Side-chain changes in a nanobody modelled against a YopX domain protein

The starting design is a 126-residue nanobody that sits against loops and strands of a YopX protein domain-containing protein from Bacillota. All structures and binding effects described here are computed, not measured.

Target: MKTIDVFQCELNKTIPLEYIGSVKYIGESFGVDSLTNDYEYNIVKDDNGDLKVVDDSEEDYLYDLMNPRPTNNSSLGGKFYYVDDPDGILANVGIEEYNN

Starting design: QVQLQESGGGLVAAGGSLRLSCAASGNISSFSATGWYRQAPGKERELVASISRRGRTAYADSVKGRFTISRDNAKNTVYLAMASLKPEDTAVYYCAAILRPRGPGTREPNEEDIYWGQGTQVTVSS

The two are predicted to dock like this:
């Protein structure tokens, strides 16, 4: 199991989280410290088994992996395309491969 | 509950500089990020600059290289230094504090709560 260190603001330290893969975000940049067009992000699994994005904040947050967008409708968001998916988990969720 | 009060706006000639301040009544470090938004007449409110809890900064493309966000946690204050101002920078500037809940109870992906100040007018004359 591969892990990466992800900062936990509540603990004021990094912890190792299971690395699942990486995605590129294509779409409208949105939020304060959320997602930026054409950036790549690691996907991790947290202690609860949830798949989370290590976004521009460098902390792990929950996103709709098939429709990443803010809940307040300030943006239509965009789409993730996987860049690295060593165990096929991102493909199984329905995320398409990045082809550029 | 946090209250945010902006100051430092006003009228300035193109090419000039201004420094905006945002004083918070609560502990600013308890938010995921703080920052500045602006809204020009007839336009939607847009993000200008943000600074995360860990001190990471981000800027809108239109202000990169001209604006600098900074934070003084001891004074519970966020600043926006604006240089090389252009008429298109004319807007009401709003301080914002952003809470992003995370952990087992989060029900909505990328949930955010944004707390707004009342705004300060910046007018850049040609």
């Amino acid at each position: 199991m591969k892990t990466i260190d992800v900062f936990q603001c509540e603990l004021n330290k990094t912890i190792p989280l299971e690395y699942i893969g990486s995605v590129k975000y294509i779409g409208e940049s949105f939020g304060v410290d959320s997602l930026t067009n054409d950036y790549e992000y690691n996907i991790v699994k947290d202690d609860n088994g949830d798949l989370k994005v290590v976004d521009d904040s460098e902390e792990d947050y929950l996103y709709d992996l098939m429709n990443p967008r803010p809940t307040n409708n300030s943006s239509l968001g965009g789409k993730f395309y996987y860049v690295d998916d060593p165990d096929g988990i991102l493909a199984n969720v329905g995320i398409e491969e990045y082809n550029n | 509950q946090v209250q945010l009060q902006e100051s430092g706006g006003g009228l300035v000639a193109a090419g000039g500089s201004l420094r905006l301040s945002c004083a918070a009544s609560g502990n600013i470090s308890s938010f995921s990020a703080t920052g500045w938004y602006r809204q020009a007449p007839g336009k939607e409110r847009e993000l200008v600059a943000s600074i995360s809890r860990r001190g990471r900064t981000a800027y809108a493309d239109s202000v990169k290289g001209r604006f600098t966000i900074s934070r003084d946690n001891a004074k519970n204050t966020v600043y926006l230094a604006m240089a090389s101002l252009k008429p298109e920078d004319t807007a009401v500037y709003y301080c914002a504090a952003i809470l992003r809940p995370r952990g087992p109870g989060t029900r909505e992906p990328n949930e955010e709560d944004i707390y707004w100040g009342q705004g300060t007018q910046v007018t850049v004359s040609s």

Numbering is sequential along each chain and follows no antibody scheme. Binder A33, Y37, L47, S50 and I98 surround target V32. In CDR2, R53, R54 and R56 form salt bridges with target E59, E58 and D33, respectively, while CDR3 runs along target Y61 to D64. Each step changes the binder and is compared with the parent sequence, the best design so far.

In step 1, the sequence containing P104R/E112I is predicted to bind more loosely than the parent sequence. In CDR3, position 104 trades a faint contact with target N48 for one with E10. Isoleucine at 112 loses the glutamate's light contacts around target V32 and T71, and neither new side chain finds a firm partner.

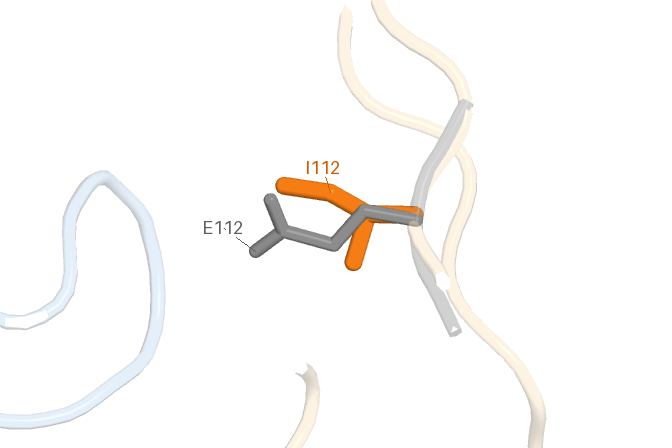
E112I, with the old binder laid onto the new pose and no target residue near enough to draw; close-ups show old side chains in gray, new ones in orange and target residues in blue. In every panel, a dashed line is a polar contact in that particular model; the text counts only contacts that most of the models share.

In step 2, R53M/G103R should lower affinity in silico. Binder R53 lies against target C9 and pairs with E59, whereas G103 has no steady partner. Methionine cannot form that salt bridge, which may contribute, but the variant cannot be placed reliably.

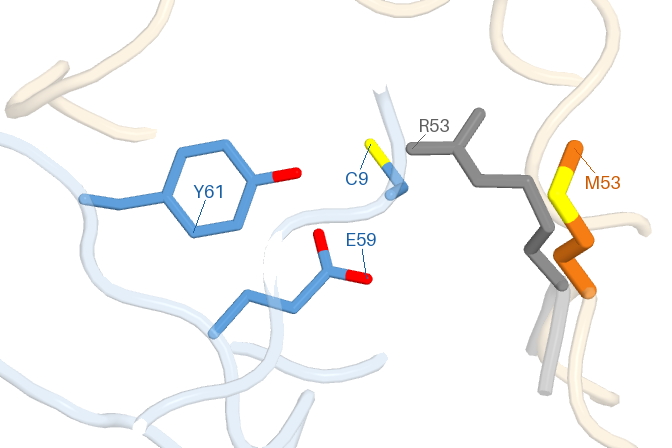
R53M overlaid on the earlier pose, with target C9, E59 and Y61.

Step 3 assesses R54W/R100L, which is predicted to underperform the parent sequence by a wide margin. The changes remove salt bridges to target E58 and D55, along with hydrogen bonds from binder R100 to target D33 and Y63. Hydrophobic replacements probably suit this acidic surface poorly, although the resulting pose is uncertain.

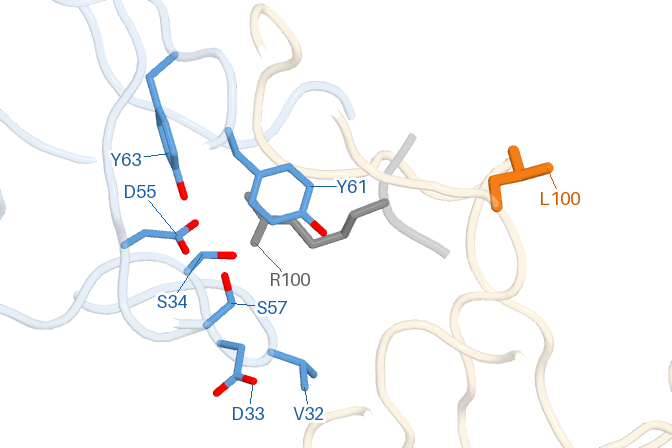
R100L overlaid on the earlier pose, with target residues including D33, D55, Y61 and Y63.

The step 4 variant, R102I/N110T, has much lower predicted affinity. Binder R102 pairs with target E10, E59 and D60, and N110 makes a backbone hydrogen bond with target L62. No dependable pose emerges, but isoleucine plainly lacks the charge and reach for those salt bridges.

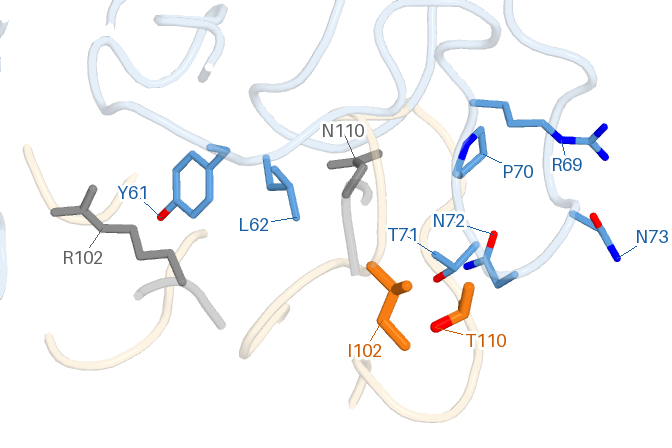
R102I/N110T overlaid on the earlier pose, with target Y61, L62 and R69 to N73.

In step 5, the sequence containing I98V/N110P is predicted to bind more tightly and becomes the parent sequence. The smaller V98 still rests on target V32, while P110 gives up the asparagine's contacts with target L62 and Y63. The pose shifts: binder Y37 gains a hydrogen bond to the target V32 backbone, L47 meets target G31, and S52 bonds to target E58. Binder A33 leaves target V32, and R53 loses its hold on C9 and E59. Proline may reshape CDR3 to favor this seating, but the two changes cannot be separated.

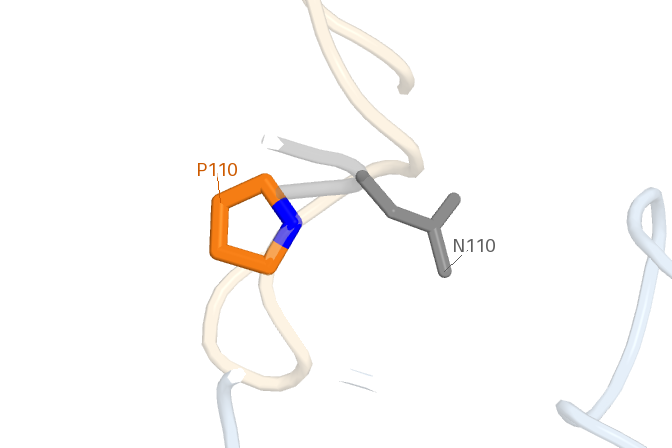
N110P, with the old binder laid onto the new pose and no target residue near enough to draw.

In step 6, E108R/D113Q should sharply lower computed affinity. Binder E108 nestles against target F30, Y63 and P70 and bonds to the T71 backbone, while D113 has no lasting contact. A longer, positive side chain may not fit this niche, though the variant's placement is unresolved.

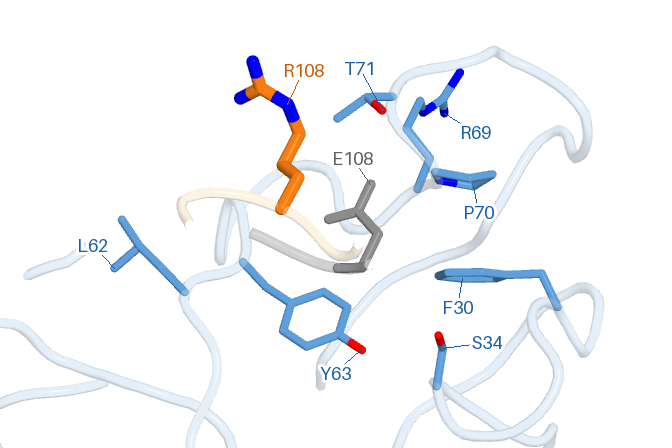
E108R, with target residues including F30, Y63, P70 and T71.

Step 7 assesses T34V/P101L, which falls far below the parent sequence in the prediction. Binder position 34 grazes target V32 before and after, and position 101 loses a marginal contact with target Y61. Such small differences do not explain the loss; altered loop shape is one possibility.

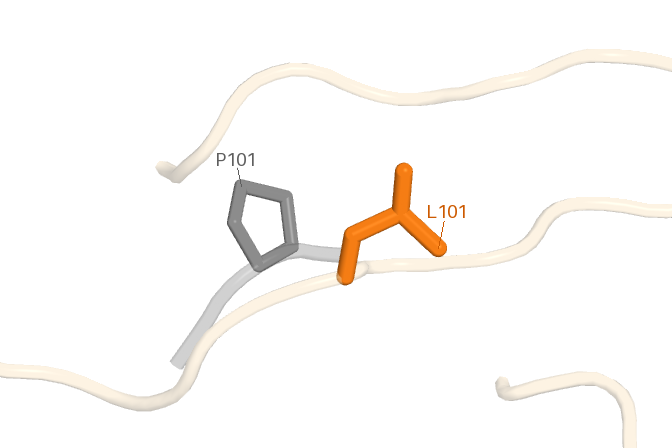
P101L, with no target residue near enough to draw.

The step 8 variant, V98D/R107E, has far lower predicted affinity and no well-defined pose. Aspartate puts a charge where binder V98 covers hydrophobic target V32. Glutamate reverses the charge of R107, which skims target Y61 to D64. Either could be costly against an acidic target.

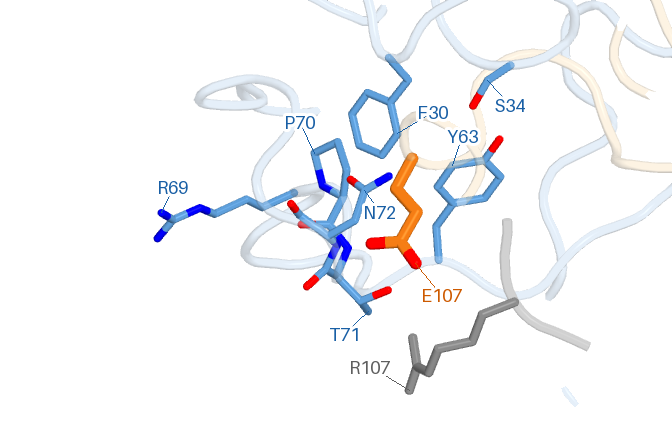
R107E overlaid on the earlier pose, with target residues including F30, Y63 and P70.

In step 9, the sequence containing S52K/R102H is expected to bind much more loosely. Binder S52 sits against target S57 and bonds to E58, and R102 now rests on target Y61. Lysine may crowd the serine's site and histidine has less reach than arginine, but no reliable pose confirms either idea.

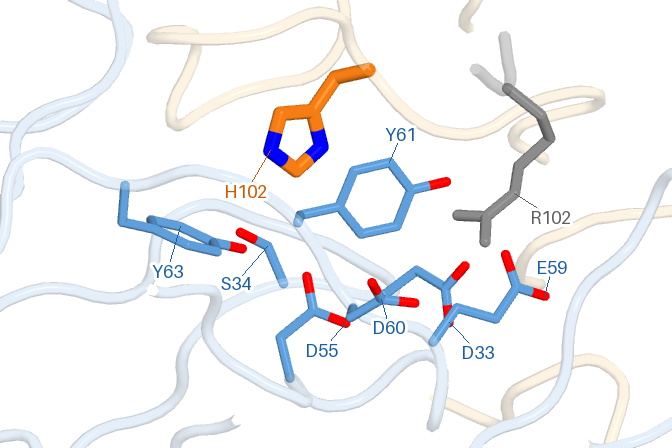
R102H overlaid on the earlier pose, with target residues including D33, D55 and Y61.

In step 10, R53W/R107F should lower affinity in silico. Both arginines touch the target only lightly, whereas W53 lies against target F7 and F107 against target L62, Y63 and T71. The added packing does not explain the decline, which may reflect lost positive charge.

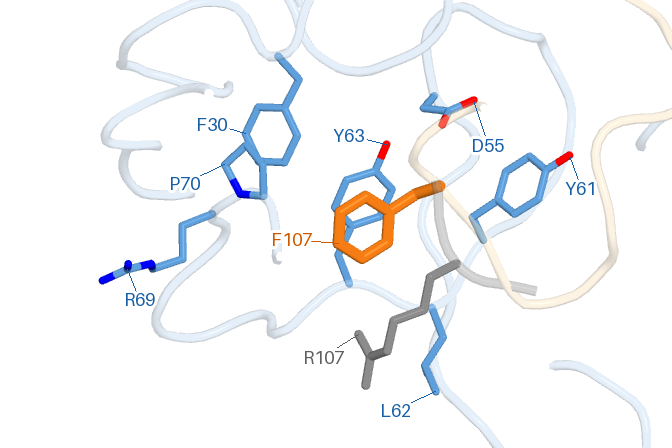
R107F, with the old binder laid onto the new pose and target residues including L62 and Y63.

Step 11 assesses R53M/R56H, which is predicted to underperform the parent sequence severely. Binder R53 only brushes target C9, but R56 lies along target D56 and E58 and forms a salt bridge with D56. Mostly neutral histidine is unlikely to preserve that pairing, and the binder finds no convincing placement.

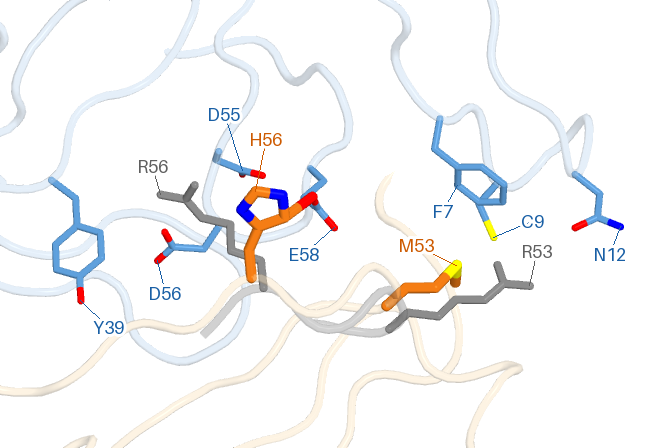
R53M/R56H, with target residues including C9, D56 and E58.

The step 12 variant, G103R/P104R, has higher predicted affinity and becomes the parent sequence. Position 104 exchanges a faint contact with target K52 for a salt bridge with E10, while 103 still has no steady partner. Binder R102 gains a hydrogen bond to target S57, R107 a backbone hydrogen bond to target Y63, and P109 a contact with target D33; S50 leaves target V32. Both changes appeared in unfavorable pairs in steps 1 and 2, so any benefit from their charge seems to depend on the surrounding sequence.

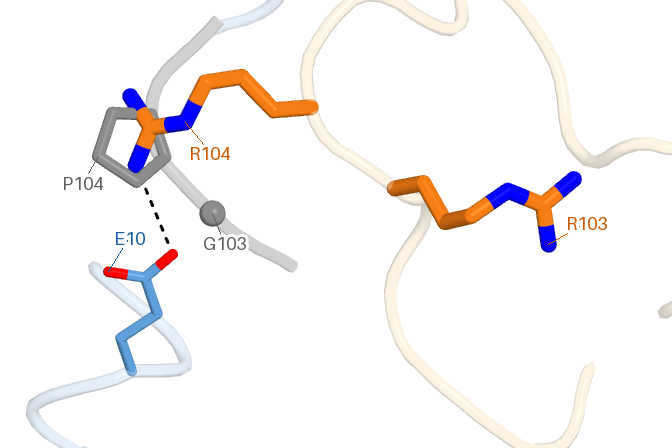
G103R/P104R, with the old binder laid onto the new pose, and target E10.

In step 13, the sequence containing S52D/G105E is predicted to bind far more loosely. The acids replace binder S52, bonded to target E58, and G105, which grazes target L62. Charge repulsion is a plausible cause, though the pose is indeterminate.

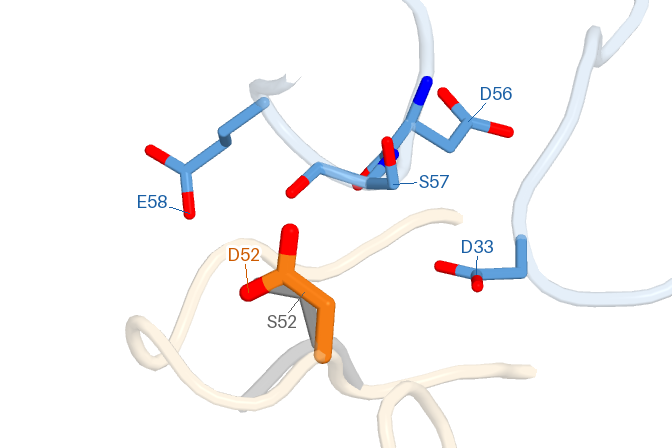
S52D overlaid on the earlier pose, with target D33, D56, S57 and E58.

In step 14, S52G/E111L should greatly lower computed affinity. Glycine loses the hydrogen bond to target E58 and only skims D56 and E58, while position 111 stays in slight contact with target N72. Binder S50 regains target V32, but R102 loses its bond to target S57. With steps 9 and 13, this suggests that position 52 needs a small hydrogen-bonding side chain, although no variant changes it alone.

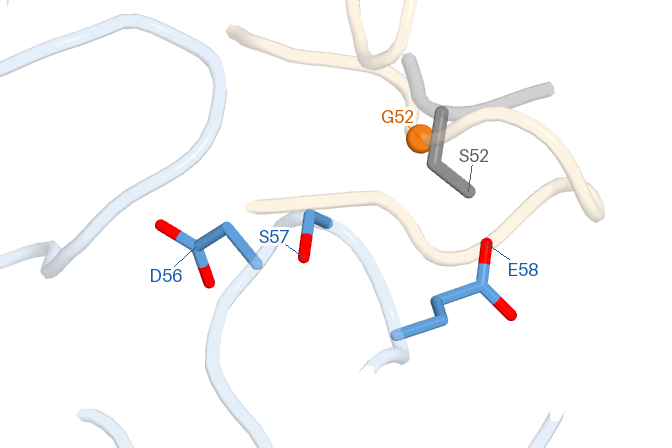
S52G, with target D56, S57 and E58.

Step 15 assesses A33Y/P101M, which trails the parent sequence badly in the prediction. Binder A33 fits against target D33, and P101 against target C9. Tyrosine may be too bulky, and losing the proline may loosen CDR3, but the complex is too uncertain to tell.

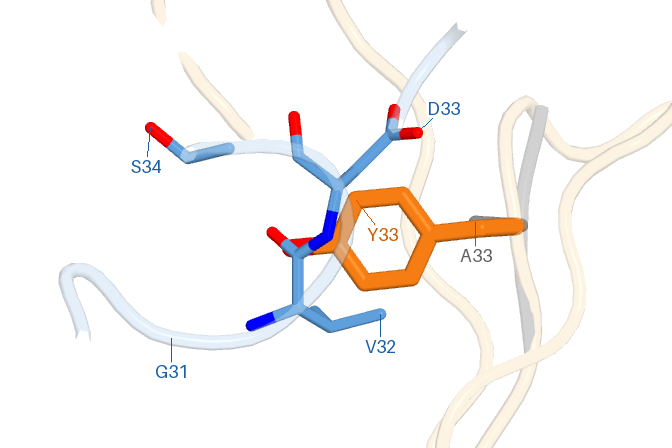
A33Y overlaid on the earlier pose, with target G31 to S34.

The step 16 variant, A58R/R103E, has much lower predicted affinity and no trustworthy pose. Binder A58 tucks against target T36 and Y39, where arginine may lack room. R103 has no steady contact, but reversing its charge could weaken attraction to the acidic target.

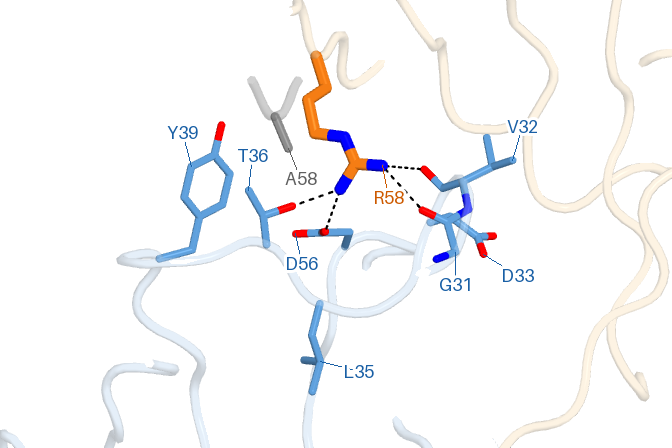
A58R, with target residues including T36, Y39 and D56.

The best design carries I98V/G103R/P104R/N110P. It is predicted to bind far better than the starting design, with moderate confidence in the modelled interface.

Final design: QVQLQESGGGLVAAGGSLRLSCAASGNISSFSATGWYRQAPGKERELVASISRRGRTAYADSVKGRFTISRDNAKNTVYLAMASLKPEDTAVYYCAAVLRPRRRGTREPPEEDIYWGQGTQVTVSS

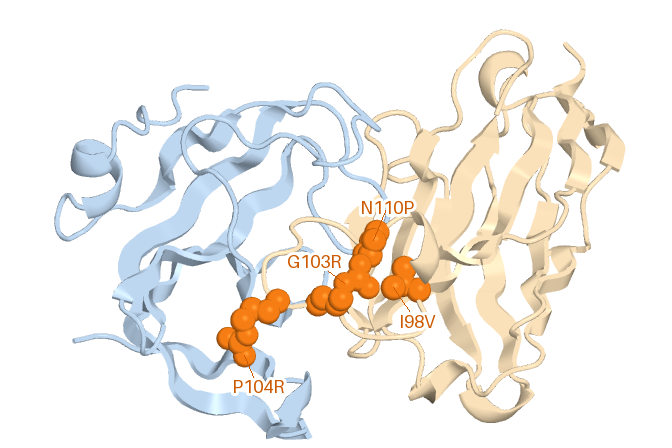
The final complex, with the target in pale blue, the binder in pale orange and side chains that differ from the start as orange spheres.

The predictions favor a binder that covers target V32 with hydrophobic or aromatic side chains, here L47 and Y37, and meets the target's acids with arginines: R56 at D56, R102 at D55 and R104 at E10. They also favor small residues at close contacts, with binder S52 bonding to target E58, A33 against target D33 and A58 against target T36 and Y39. Binder P101 at target C9 and E108 at target P70 to N72 appear worth keeping. Because every step pairs two changes, these preferences are inferences. The changes to avoid appear to be new acids facing this surface, hydrophobic replacements for the arginines, and added bulk at positions 33, 52 and 58.